Engineer: How does a small helical protein grip a surface where exposed hydrophobic side chains lie among arginines? It must cover the greasy patches while accommodating the charges. Our target is a bacterial acyltransferase, and the binder has 63 residues.

Target: MMINETSKRVIYFREHDAKVVGKGSFYLDQIVWLNGDQVVLGESVGFNFGCYVNGYGGLTIGDRSRIGPLSTIHTANHVFDDPDVPLLEQGWIKQPVTIGEDCWVAMSVCVLPGVTIGDRCVIGAGSVVTKDIPPDSVAVGNPCRVIRNRRAGRSG

Starting binder: SMIEAINEFIFLYADYHGGDVSEEEMDRRSREFAHKLYGDNEELVEEFVRRAKNDPEFAMMEF

Predicted structure:
């Protein structure tokens, strides 16, 4: 790493880094990338530095979406229902995540398993996305809630 | 809070580059936010505002 460089290092995904890699998809050095063989990336999808991405349960991200610094995407949960069984022996529930095209998932967002974020959404910094977000939303908070529809900007 | 200010800027930036915010409003509100980041360092404030207005990737690469 060259500390004195003024720009972040852009690294393009190689074909085998994910199940599908759309042209021009990239990350900024460094990220944690787990189970990429379960991840489908559209074109020009970008992950900023410090992202944690675990595709174990399946992950699809549409074209031109940006995942901000230090954001996390989770696609499975530990089963922990039986207190008499060690956690690592109880297995996982796979819950695929979909993020649409032209989304901005800002910094330090946590996307939980099973969530669908629709196209053209802006998810505010520091949010925890626990439920589906309809297309064209601005959403923020923990738990993340829709605060407006982007297409309704002319109402009033 | 600072997180609220960041989110106000994120939403402003997205709206501006979506064509829903005037140049004057973008200039004024982005400068107000930049002062919260950089205080009275006018060089950094003006550079932030310039980049925010002219580069539709700028904020997505920072936030």
């Amino acid at each position: 790493m060259m500390i004195n460089e003024t720009s972040k290092r852009v690294i393009y995904f190689r074909e085998h880094d994910a199940k599908v890699v759309g042209k021009g998809s990239f990350y900024l050095d460094q990220i944690v990338w787990l189970n990429g063989d379960q991840v489908v990336l559209g074109e020009s999808v970008g992950f900023n530095f410090g992202c944690y991405v675990n595709g174990y349960g399946g992950l699809t991200i549409g074209d031109r979406s940006r995942i901000g610094p230090l954001s996390t995407i989770h696609t499975a949960n530990h089963v922990f229902d039986d207190p008499d069984v060690p956690l690592l022996e109880q297995g996982w529930i796979k819950q695929p995540v979909t993020i649409g095209e032209d989304c901005w998932v800002a910094m330090s967002v946590c996307v939980l398993p099973g969530v669908t974020i629709g196209d053209r959404c802006v998810i505010g910094a520091g949010s925890v996305v626990t439920k589906d977000i309809p297309p064209d939303s601005v959403a923020v908070g923990n738990p993340c809630r829709v605060i407006r529809n982007r297409r309704a900007g002319r109402s009033g | 809070s600072m997180i609220e200010a960041i989110n106000e800027f994120i939403f402003l930036y997205a709206d501006y580059h979506g064509g829903d915010v005037s140049e004057e409003e973008m200039d004024r509100r982005s400068r107000e936010f930049a002062h919260k980041l950089y205080g009275d360092n006018e060089e950094l404030v003006e550079e932030f505002v310039r980049r925010a207005k002219n580069d539709p990737e700028f904020a997505m690469m920072e936030f």

Analyst: Binder helix 1 lies across target W104, M107 and a patch around V138, while helix 4 reaches target R66 and W104. All structures and outcomes here are computed, not measured. Each step is compared with the parent, the best design so far.

Engineer: The first step is M61L+F63L. M61 touches target L28, with backbone hydrogen bonds to K8 and N48. F63 rests on target M107 and bonds to its backbone.

Analyst: The pair ranks worse. L63 keeps both interactions, but L61 retains only the N48 bond. Branched leucine may fit less well than flexible methionine, though either mutation could be responsible.

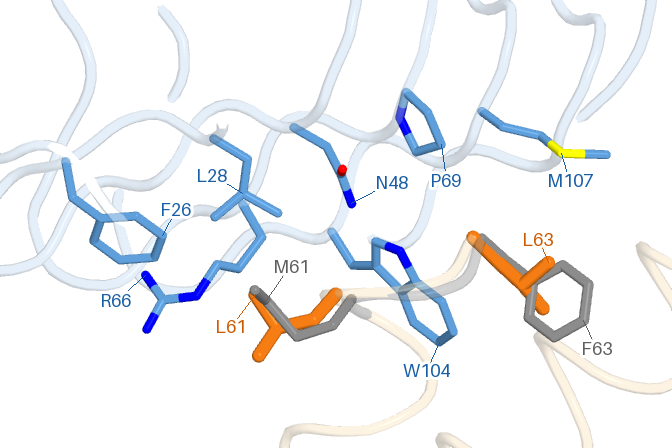
M61L+F63L near target L28, N48 and M107, with old side chains gray, new ones orange and target residues blue. Each close-up shows one of several predicted models, with close polar atoms joined by dashes; the text goes by what most predictions agree on, which may be fewer bonds.

Engineer: What about G18D+E62K? G18 has no steady contact, and E62 only grazes target K8, N48 and P69.

Analyst: This is predicted to stabilize the complex and becomes the parent. D18 forms a salt bridge with target R150, and K62 comes near target E5, although binder A14 loses its packing on target W104. Better charge matching is the likely reason.

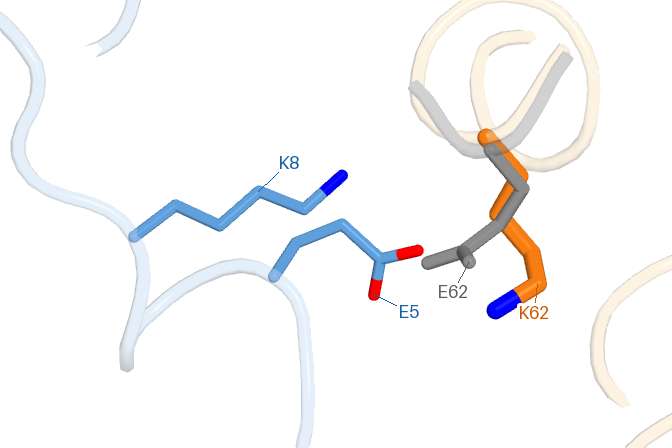
E62K beside target E5 and K8.

Engineer: Next is F11Y. F11 sits against target V122, G124, V138, V140 and I147.

Analyst: It is computed to be unfavorable. Tyrosine keeps only V138 and I147, suggesting that this nonpolar patch accommodates the added hydroxyl poorly.

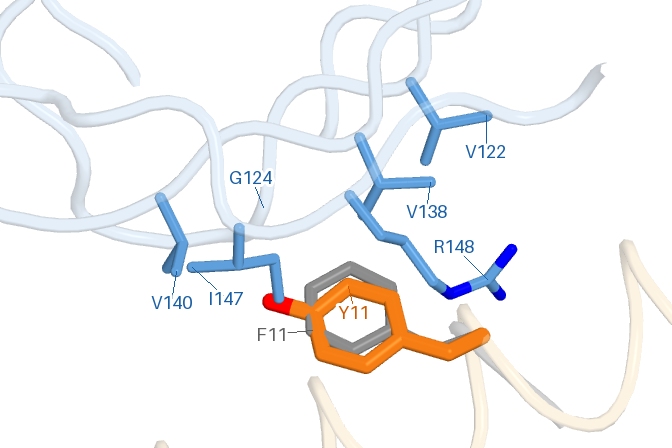
F11Y among target V122, V138, V140 and I147.

Engineer: And M60K, where methionine lies against target R66 and W104?

Analyst: Lysine ranks better and is carried forward. Its long carbon chain can pack much as methionine does, and it touches the same two residues, so the contacts don't explain the gain.

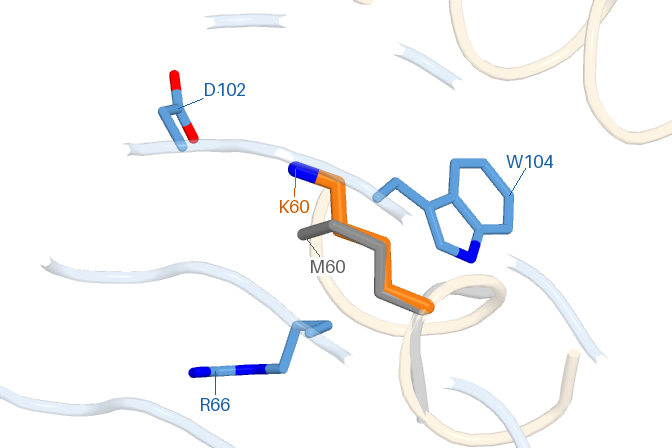
M60K with target R66, D102 and W104.

Engineer: Take D55E+E57R. D55 has no lasting partner, while E57 forms a salt bridge with target R66.

Analyst: These are predicted to destabilize the complex severely. E55 still has no partner, the bridge is gone, and R57 ends up near target R150. Exchanging attraction for repulsion probably accounts for much of the loss.

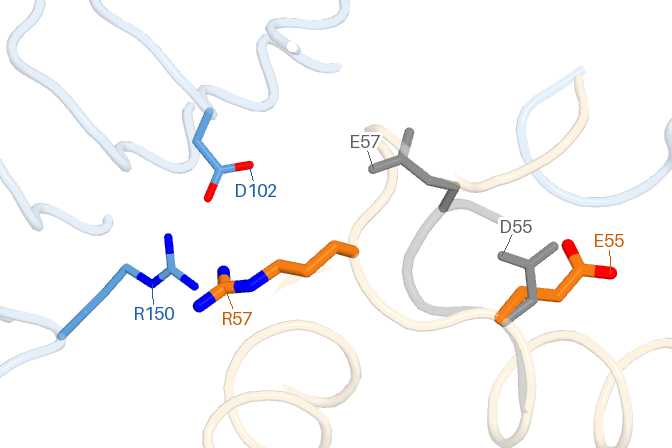
D55E+E57R near target D102 and R150, with the old binder laid onto the new pose.

Engineer: How does I6F+A14G fare? I6 packs against target M107, and A14 just brushes target V122.

Analyst: Far worse in the ranking. F6 still meets M107, while G14 has no steady contact. Glycine may weaken the helix, or the ring may be too bulky; this step can't separate the two.

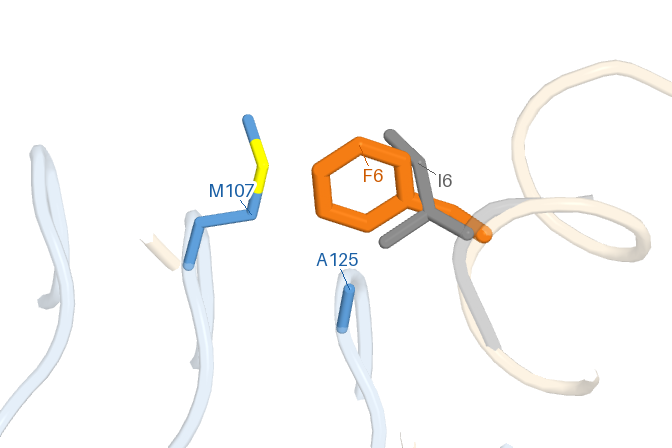
I6F near target M107 and A125.

Engineer: Now A14V+H17Y. A14 has that light touch on target V122, and H17 has no regular partner.

Analyst: The combination is computed to be favorable, giving a new parent. V14 packs against target W104, V122 and R150, although binder F11 gives up V122. Y17 makes no steady contact, so valine filling spare room is plausible, but not isolated.

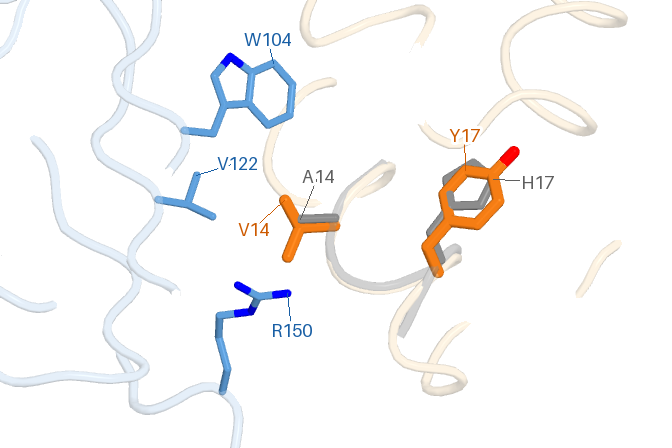
A14V+H17Y with target W104, V122 and R150.

Engineer: What happens with K60Y? The lysine lies along target R66 and W104.

Analyst: The design ranks worse. Tyrosine touches both, and binder F11 even regains target V122, so the contacts leave this unexplained. Lysine outranking both methionine and tyrosine hints that its charge matters.

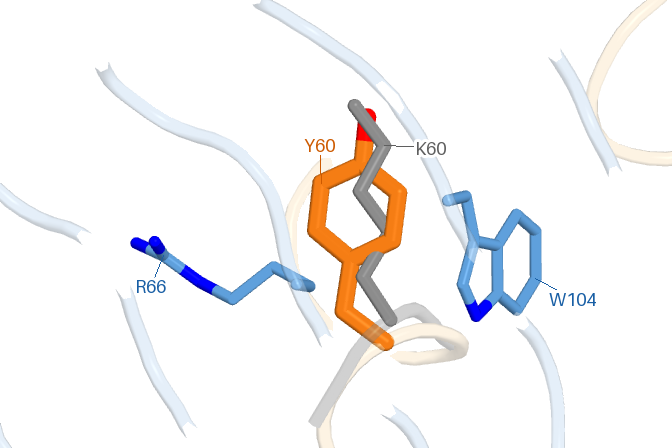
K60Y beside target R66 and W104.

Engineer: Consider N7T+I10Y. N7 nestles against target G124 and A125, hydrogen bonding to the A125 backbone. I10 leans on target W104.

Analyst: The result is computed to be strongly unfavorable, and the binder's placement is too uncertain to read new contacts. Threonine might be too short for the hydrogen bond, or tyrosine might crowd the tryptophan.

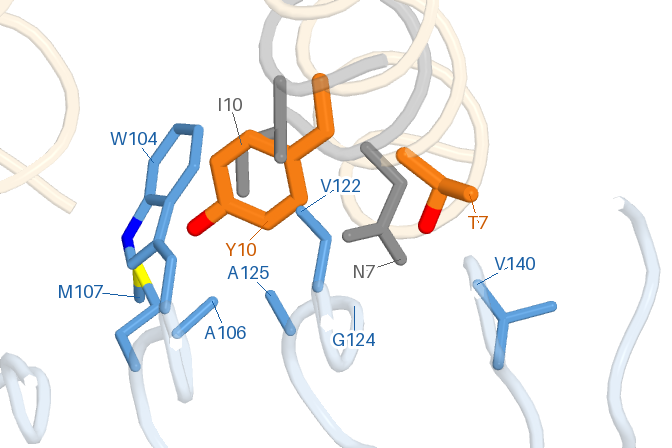
N7T+I10Y with target W104, G124 and A125.

Engineer: Then comes I6N+F11E. I6 covers target M107, and F11 covers target G124, V138, V140 and I147.

Analyst: A large destabilization is predicted. N6 hardly reaches M107, E11 only skims target V138, I147 and R148, and binder I3 leaves target A125. Polar groups probably can't replace this hydrophobic packing, even with an arginine nearby.

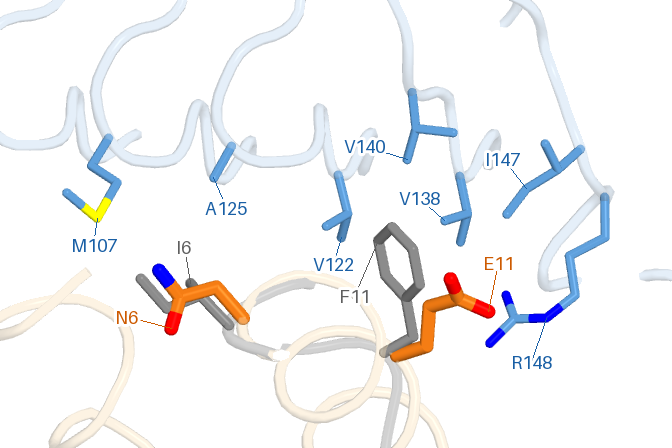
I6N+F11E near target M107, V138, I147 and R148.

Engineer: What of D20Q+A59W? In the parent, D20 has a salt bridge to target R154, and A59 sits against target W104.

Analyst: That ranks much worse. Q20 and W59 each keep only a faint contact with those partners. Neutral glutamine can't form the bridge, and tryptophan may not fit where alanine does; their shares are unknown.

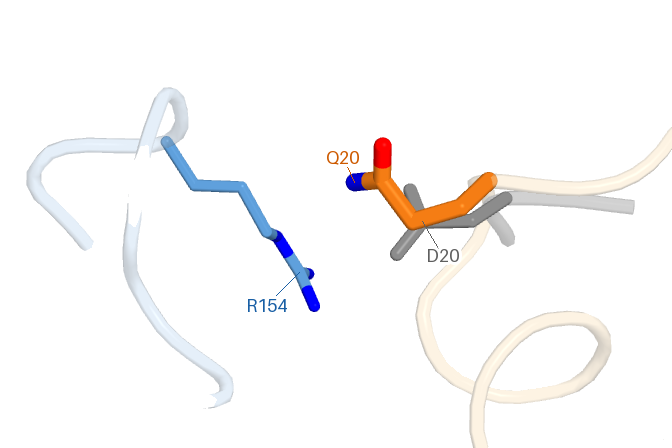
D20Q beside target R154.

Engineer: D18G+K62E restores two starting residues. D18 currently has a salt bridge to target R150 and a backbone hydrogen bond with target R154, while K62 pairs with target E5.

Analyst: Reverting is computed to be unfavorable. G18 has no steady contact, E62 merely grazes target K8, N48 and P69, and binder V14 loses target R150. Both salt bridges vanish, which supports the charge-matching interpretation.

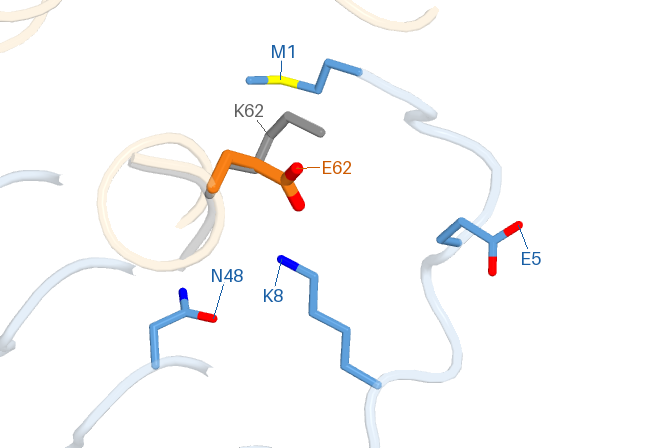
K62E near target E5, K8 and N48.

Engineer: How about F11M+F63V? F11 spans target G124, V138, V140 and I147, and F63 bonds backbone to backbone with target M107.

Analyst: They are predicted to destabilize the complex greatly. V63 keeps the bond and packs against target W104 and M107, but M11 holds only V138 and I147. Reduced coverage at position 11 is the likelier cause, as with tyrosine and glutamate.

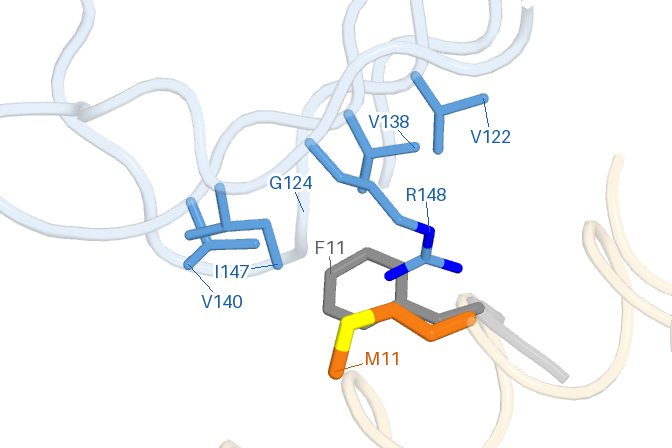
F11M against target V138, V140 and I147.

Engineer: Next, I3L+V14T. I3 touches target A125, and V14 touches target W104, V122 and R150.

Analyst: The ranking is essentially unchanged, so the parent stays. L3 keeps A125, and T14 keeps V122 and R150 without W104. Similar size seems to suffice, unless opposing effects cancel.

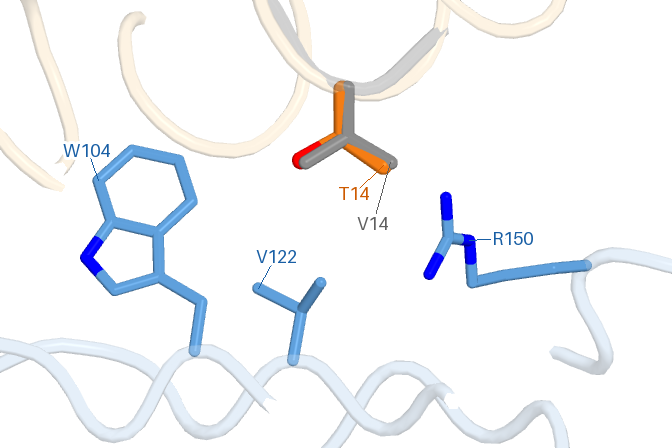
V14T with target W104, V122 and R150.

Engineer: And K60M+K62Q? K60 packs against target R66 and W104, while K62 bridges to target E5.

Analyst: This pair ranks worse. M60 keeps both neighbors, but Q62 loses the bridge and only brushes target M2, N48 and P69. Methionine has already ranked below lysine at position 60, so the lost bridge can't be assigned all the cost.

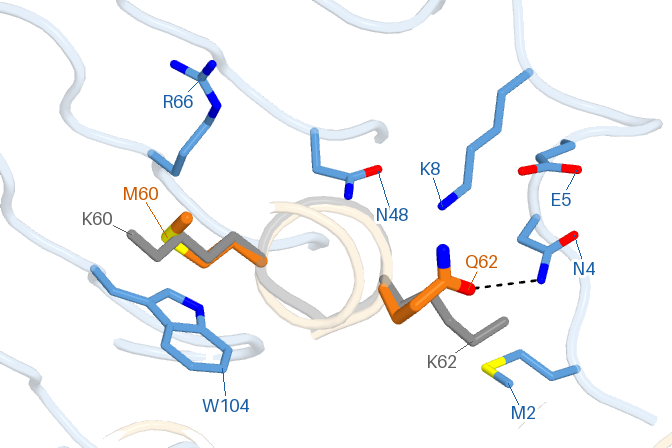
K60M+K62Q near target E5, R66 and W104.

Engineer: What does D18S do? The aspartate has its salt bridge to target R150 and backbone hydrogen bond with target R154.

Analyst: It is predicted to destabilize the complex. Serine preserves the hydrogen bond, but the bridge disappears, along with binder V14's packing on R150. As a single mutation, it points to the value of the negative charge here.

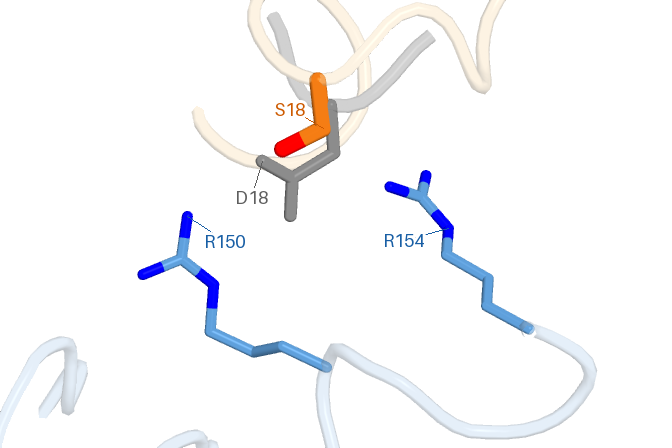
D18S beside target R150 and R154.

Engineer: Which design comes out best overall?

Analyst: The one carrying A14V+H17Y+G18D+M60K+E62K. It ranks far better than the start and has a confidently predicted interface, though real binding remains unknown.

Final binder: SMIEAINEFIFLYVDYYDGDVSEEEMDRRSREFAHKLYGDNEELVEEFVRRAKNDPEFAKMKF

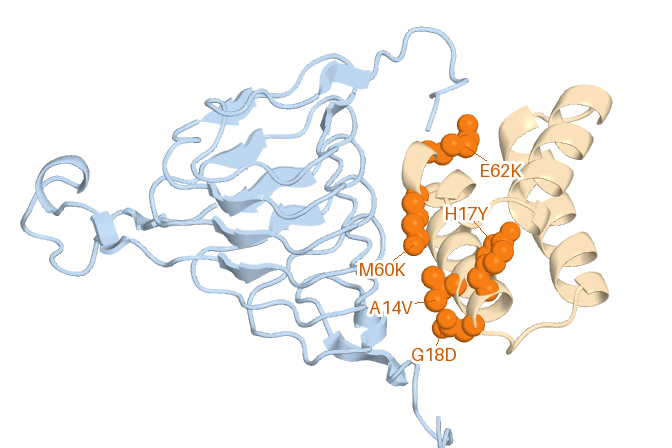
The whole final complex, with the target pale blue, the binder pale orange and side chains that differ from the start as orange spheres.

Engineer: So what does this target want from a binder?

Analyst: The predictions favor a closely fitted hydrophobic center. Binder F11 covers target V138, V140 and I147, binder I6 meets target M107, and binder I10, Y13, V14 and A59 surround target W104. Position 14 appears to suit a small branched side chain. Hydrogen bonds from binder N7 and the backbones of M61 and F63 likely help fix the pose.

Around that center, they favor complementary charges: binder D15, D18, D20 and E57 facing target R148, R150, R154 and R66, respectively, and binder K62 facing target E5. Lysine is also preferred at position 60, for less clear reasons. They argue against replacing F11 and against neutralizing or reversing the paired charges. More tentatively, since these mutations come in pairs, avoid glycine at binder position 14 and large rings at 6, 10 and 59.